Recognition of a Salinibacter ruber excisionase family protein by a helical minibinder

The target is an excisionase family DNA binding protein from Salinibacter ruber, or possibly one domain of it.

Target sequence: MQVEDLISYSNAAQEIGCSRATLYRAVDDGRLRDMEVGGRRMLVKDEDWESFEPNSVGRRAQRSEQNEDTSSSSQ

The starting binder, 80 residues long: SMDDLIDSILDGIAEPAYSIVDSGNDAVDAASPVLSAAERRRLYRPINRLRRRIMRTMRRLRRLLRRFFRRNPRIARALQ

In silico complex, binder last:
């Protein structure tokens, strides 16, 4: 089993300085990843985590500010 | 942007609910030294169901708000 560098949503929120809801939304949007460990969902501290910007108002996102053509299928 | 406004609204609504999810997860973690792996999974299961329900509800509300603000852009601007 591959072991990733992991963090709980509560600890991540405190470390980044954002709400938990922001993190859950980021995972739902595909901007961050989580995985199940022993039954609990944990965030993965990977490349997407390192570049994550929790508040995108007035800043460019890595995804061209949610370009509709690019993000239409997320695939 | 309109999507940032909507996300801000949804985050405010969802935050107390996700706080419950994380408090539940932390409580199971705190008890884990005296729990088997099977017991931990049984305790996490309802917490994970709540998390998924919250996420689905937020997706539905996002679609409703997107439609509303697209039809009423002056309201969206006033709220930013």
């Amino acid at each position: 089993m591959q072991v990733e560098d992991l963090i709980s949503y509560s600890n991540a929120a405190q470390e980044i300085g954002c709400s938990r809801a922001t993190l859950y939304r980021a995972v739902d949007d595909g901007r961050l990843r989580d995985m199940e460990v022993g039954g609990r969902r944990m965030l993965v501290k990977d490349e997407d985590w390192e570049s994550f910007e929790p508040n995108s108002v007035g800043r460019r996102a890595q995804r061209s500010e949610q370009n509709e053509d690019t993000s239409s299928s997320s695939q | 942007s309109m999507d940032d406004l909507i996300d801000s609204i949804l985050d405010g609504i969802a935050e107390p609910a996700y706080s419950i999810v994380d408090s539940g997860n932390d409580a199971v973690d705190a008890a884990s030294p005296v729990l088997s792996a099977a017991e931990r999974r049984r305790l996490y299961r309802p917490i994970n169901r709540l998390r998924r329900r919250i996420m689905r509800t937020m997706r539905r509300l996002r679609r409703l708000l997107r439609r509303f603000f697209r039809r009423n852009p002056r309201i969206a601007r006033a709220l930013q």

The site on the target combines a helical face, bearing Y9, S10, R20, A21, Y24, R25 and D28, with a turn at G38 and G39 that leads into a strand bearing R40 and R41. The binder lays two helices against it. The first presents a row of acidic side chains to the target's arginines, and the second runs past the glycine turn and on to target D28. Every structure and outcome here comes from a computational model, so the effects are plausible predictions that no experiment has checked.

Each round changes the binder and compares the result with the best design so far, which at first is the starting design.

1. M55R is predicted to bind much worse, and is not kept. The methionine, in the second helix, rests against target D28. Arginine keeps that contact and adds a salt bridge, but binder R59 loses its own bridge to D28, and binder D22 loses a hydrogen bond to target S10. Although binder R51 gains a bridge to target D34, the new arginine seems mainly to compete for a partner that is already taken.

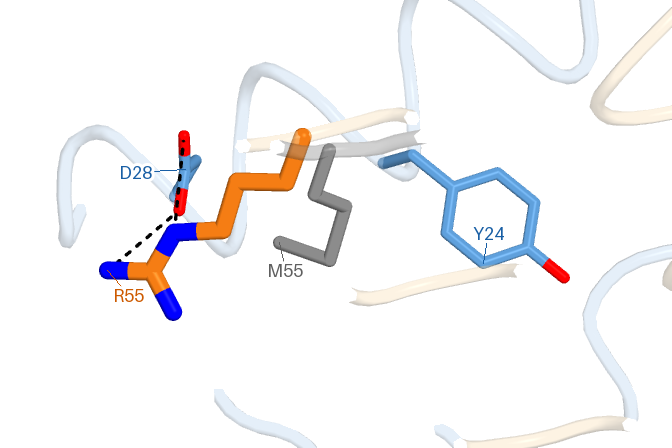
M55R beside target Y24 and D28, with the old side chain in gray, the new one in orange and the target's residues in blue. Only one of the repeated predictions is pictured each time, with dashes for its possible hydrogen bonds; a bond that most other predictions lack is treated as absent in the text.

2. D11L/Y18F gives a design predicted to bind worse, and is set aside. Binder D11 touches target A21, hydrogen bonds to T22 and forms a salt bridge with R25; leucine retains only the contact with A21. Phenylalanine at 18 covers target A21 and Y24 as the tyrosine does. The lost polar contacts at 11 are the more visible cost, although this round cannot separate the two changes.

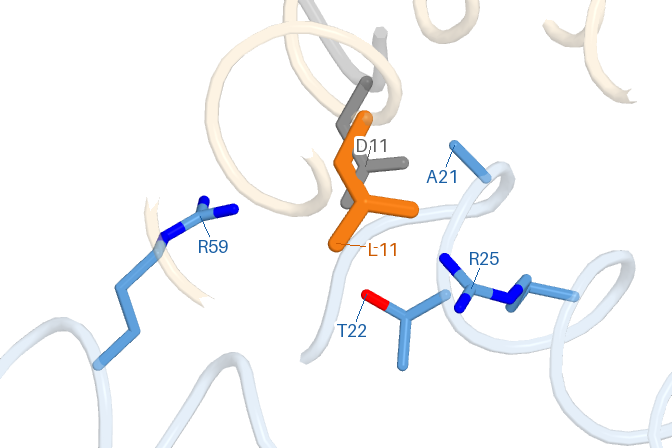
D11L near target A21, T22 and R25, with the old binder laid onto the new pose.

3. With D7Y/E39Q/Y44W, the design is predicted to bind worse, and none of the changes is retained. Tyrosine at 7 still lies against target R25 but cannot form the aspartate's salt bridge. Binder position 39 has no lasting contact with the target in either form, and tryptophan at 44 covers target G38, G39 and R40, like the tyrosine before it. Binder D22 also loses its hydrogen bond to target S10. No one change can be blamed.

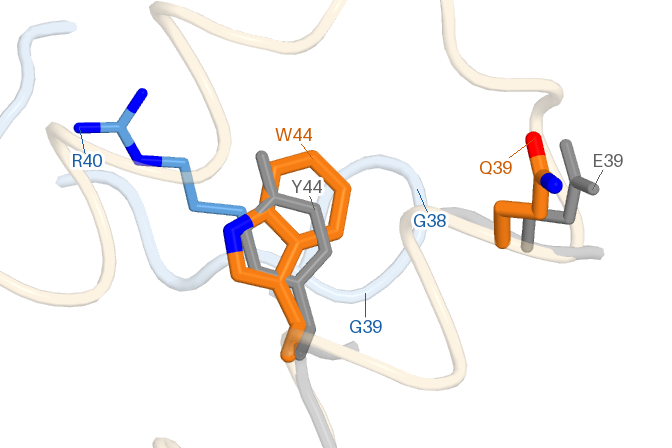
Y44W and E39Q, shown with target G38, G39 and R40.

4. D11G/S19D/R59D is predicted to bind much worse and is discarded. The model cannot place this variant on the target with confidence, so its contacts are unknown. Previously, binder D11 pairs with target R25, binder S19 hydrogen bonds to target R20, and binder R59 pairs with target D28. Glycine removes the side chain at 11, and aspartate at 59 would face a like charge; either could plausibly unsettle the complex.

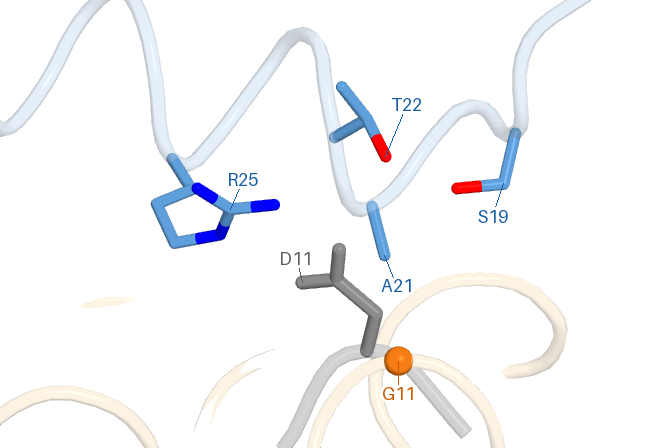
D11G near target S19, A21, T22 and R25, with the variant laid onto the earlier design's pose.

5. Y44W alone is predicted to bind worse, so the starting design stands. Both aromatic side chains lie over target G38, G39 and R40, where the glycines leave flat backbone exposed to a ring. The larger ring finds no new partner, and the contacts do not explain the decline.

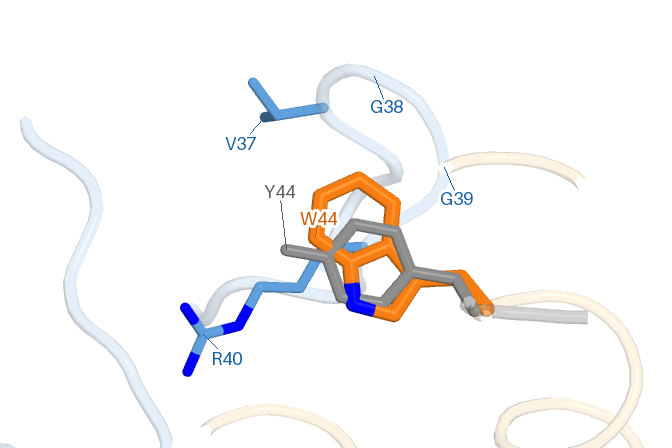
Y44W beside target V37, G38, G39 and R40.

6. The pair D11N/R51E is also predicted to bind worse and is dropped. Asparagine at 11 replaces the salt bridge to target R25 with a hydrogen bond and loses touch with A21 and T22. Glutamate at 51 turns a close approach of like charges with target R41 into a salt bridge, and hydrogen bonds to target Y24. These apparent gains may be outweighed by the losses at 11, or by the loss of the bond between binder D22 and target S10.

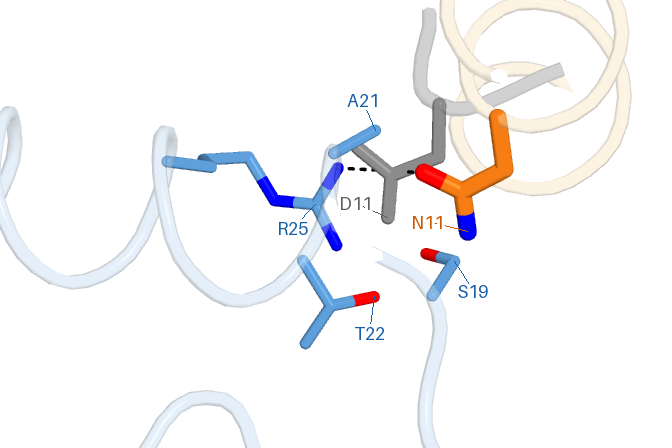
D11N among target S19, A21, T22 and R25.

7. D4P/R62H is predicted to bind better and becomes the best design so far. Binder D4 only grazes target S56, while binder R62 sits close to the like charge of target R25. Neither replacement makes a lasting contact. Histidine, which is mostly uncharged, may relieve that repulsion, and proline is often well tolerated near the start of a helix, but their contributions cannot be told apart.

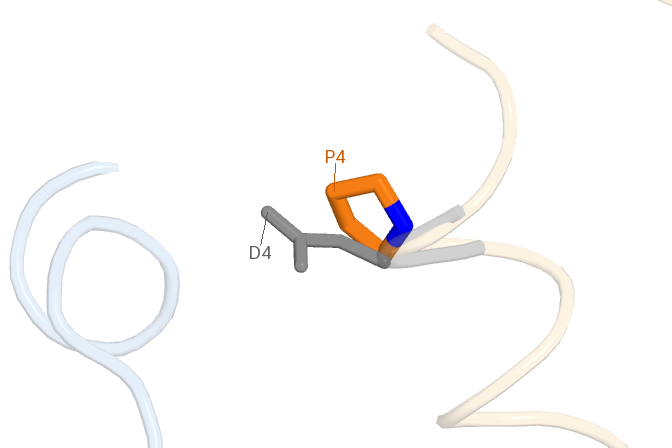
D4P, with the old binder laid onto the new pose and no target residue close enough to be drawn.

8. E15D/N48A/R51A yields a variant predicted to bind worse, which is not kept. Binder E15 lies along target S19 and R20, accepts hydrogen bonds from the backbone of R20 and A21, and forms a salt bridge with R20. The shorter aspartate keeps only the bridge and the backbone bond to R20. Alanine at 48 gives up a hydrogen bond to the backbone of target G39, and alanine at 51 touches Y24 but no longer R41. The binder shifts, and its D22 loses hydrogen bonds to target S10 and Y24. Shortening these side chains together appears to loosen both helices.

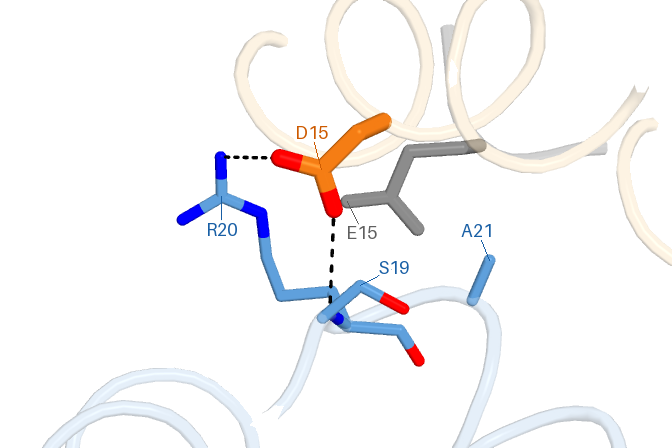
E15D beside target S19, R20 and A21.

9. Y44W, now made on the design carrying D4P/R62H, is predicted to bind much worse and is left out. Tryptophan again meets the same target residues as tyrosine, G38, G39 and R40. The contacts offer no reason for so large a drop.

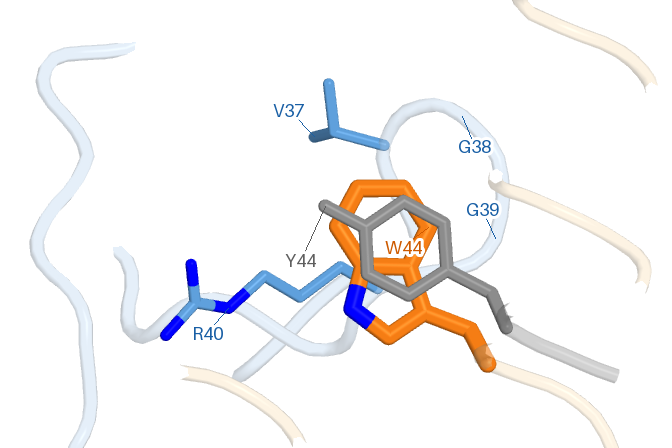
Y44W against target V37, G38, G39 and R40.

10. On its own, D11L is predicted to bind much worse, and the aspartate stays. Leucine preserves the contact with target A21 but loses the hydrogen bond to T22 and the salt bridge with R25. With the change isolated, it is reasonable to infer that a hydrophobic side chain of similar size cannot replace the carboxylate here.

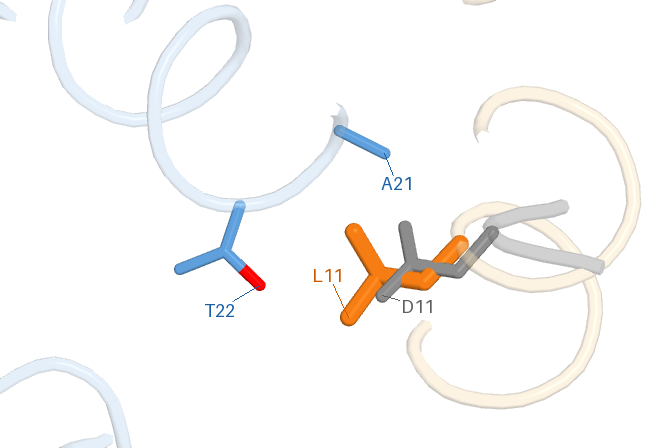
D11L next to target A21 and T22, with the old binder laid onto the new pose.

11. Together, D7Y/Y44W give a design predicted to bind much worse, and it is set aside. Tyrosine at 7 leans on target R25 and reaches V57, at the price of the salt bridge to R25. Tryptophan keeps the usual contacts at the glycine turn. The binder moves on the target, and its D11 loses the hydrogen bond to target T22. Since Y44W alone fares badly on this design, the effect of D7Y remains unclear.

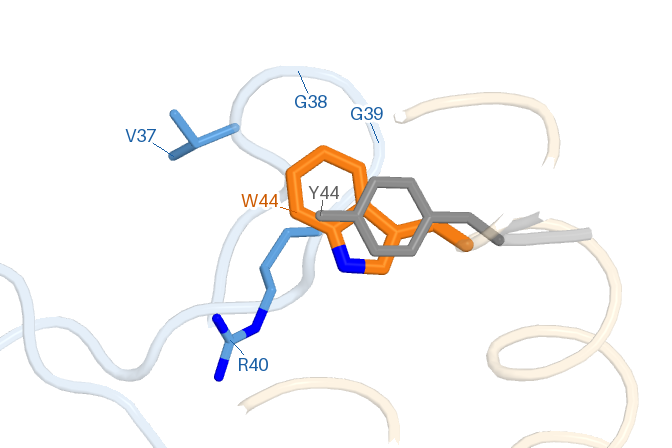
Y44W near target V37, G38, G39 and R40.

12. D11E/E15F is predicted to bind much worse and goes no further. No reliable placement of the binder emerges. Glutamate keeps the charge at 11 but lengthens its reach toward target R25. Phenylalanine at 15 cannot accept the hydrogen bonds from the backbone of target R20 and A21, or pair with the R20 side chain. That is the more drastic chemical change, though either may contribute.

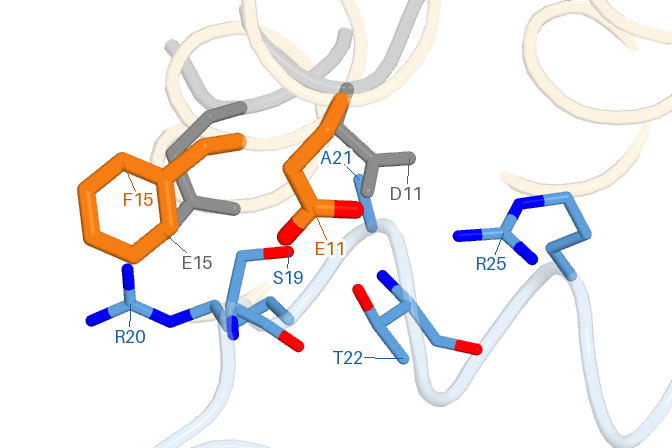
D11E and E15F near target S19, R20, A21, T22 and R25, with the variant laid onto the earlier design's pose.

13. D7Y/N25D/Y44W is predicted to bind better, and all three changes join D4P/R62H in the best design so far. Binder N25 simply rests against target R40; aspartate adds a salt bridge to an arginine already served by binder D26 and D29. Tyrosine at 7 lies on target R25 without a salt bridge, and tryptophan covers G39 and R40 but not G38. Elsewhere, binder D26 takes over the hydrogen bond to target S10 from D22, binder D22 settles against target Y24, and binder R51 reaches target Y9. The bond from binder D11 to target T22 and the bridge from binder E15 to target R20 are lost. This variant differs from that of round 11 only by N25D, so that change accounts for the reversal, probably through its charge pairing with R40.

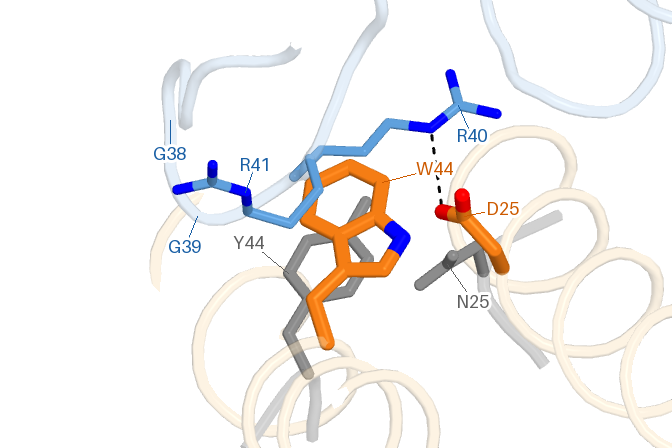
Y44W and N25D around target G38, G39, R40 and R41.

14. R51M leaves the design predicted to bind much worse, so arginine is retained. Binder R51 now lies against target Y9 and Y24 and hydrogen bonds to Y24. Methionine touches Y24 and R41, but loses both Y9 and the hydrogen bond. Binder D22 and M55 also come away from target Y24, although binder E15 regains its bridge to target R20. A long side chain with a polar tip seems to help organize the contacts around these tyrosines.

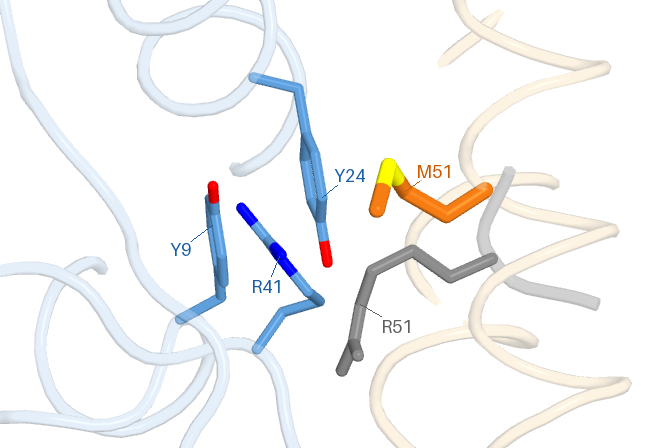
R51M among target Y9, Y24 and R41.

15. G12P is predicted to bind better and is carried into the best design so far. Neither glycine nor proline at this position in the first helix makes a lasting contact with the target, so the contacts do not explain the gain. Proline restricts the backbone and may favor a helix shape that suits nearby binder D11 and E15, but this is conjecture.

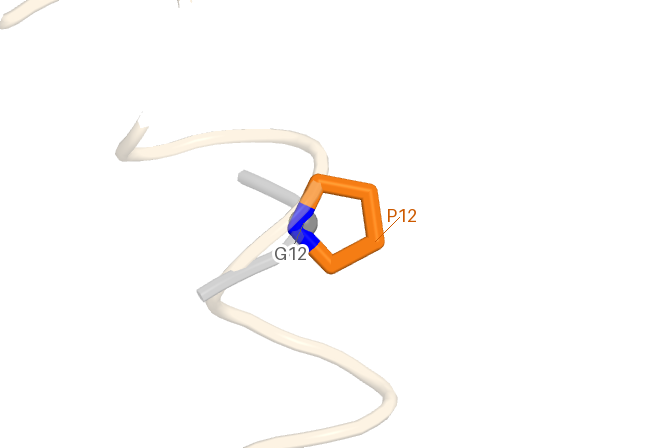
G12P, with the old binder laid onto the new pose and no target residue near enough to appear.

16. With W44Q, the design is predicted to bind much worse, and tryptophan stays. Glutamine still touches target G39 and R40, but offers no broad ring. Binder D11 loses contact with target A21, and binder D22 leaves target Y24 for S10. A restored bridge from binder E15 to target R20 and a new hydrogen bond from binder R40 to the backbone of target G38 do not compensate. An aromatic surface at the turn may help seat the whole binder.

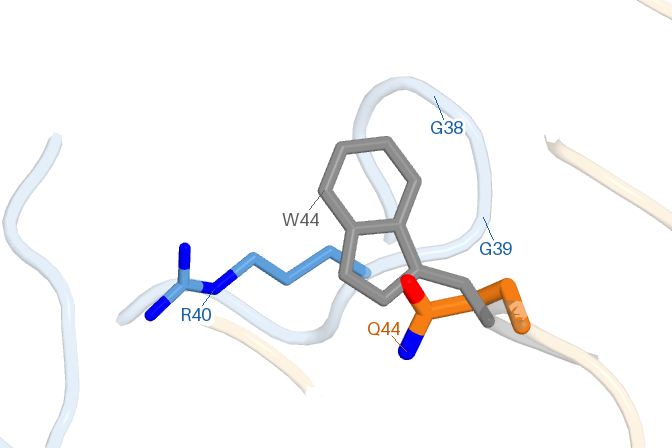
W44Q beside target G38, G39 and R40.

The best design overall is that of round 15, carrying D4P/D7Y/G12P/N25D/Y44W/R62H. It is predicted to bind much better than the starting design, and its interface is modelled with confidence.

Final sequence: SMDPLIYSILDPIAEPAYSIVDSGDDAVDAASPVLSAAERRRLWRPINRLRRRIMRTMRRLHRLLRRFFRRNPRIARALQ

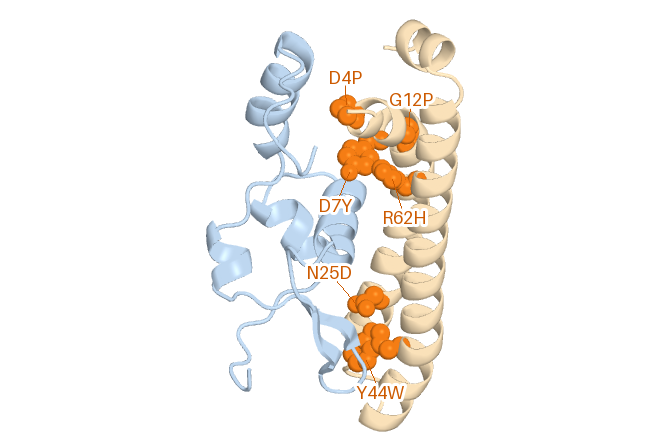
The final complex, with the target in pale blue, the binder in pale orange and the side chains that differ from the start as orange spheres.

The predictions favor a binder whose first helix answers the target's arginines with carboxylates: D11 for target R25, D22 for target R20, and D25, D26 and D29 for target R40. Binder E15 reaches the backbone of target R20 and A21, while binder Y18 lies over those residues and Y24. The clearest gain from charge comes from aspartate at 25, seen in the company of Y7 and W44.

On the second helix, the predictions favor an aromatic ring at 44 over target G39 and R40, with tryptophan succeeding only in the designs that also carry Y7 and D25. They favor arginine at 51 against target Y9 and Y24, and methionine at 55 against target Y24, V27 and D28. Binder N48 bonds to the backbone of target G39, and binder R59 pairs with target D28. Away from direct contact, they favor proline at 12 and the combination of P4 and H62.

The changes to avoid, on these predictions, are leucine at 11, glutamine at 44, methionine at 51, and an arginine at 55 that competes for target D28. Shortening or removing the acid at 15 is also suspect, although it is tried only alongside other changes.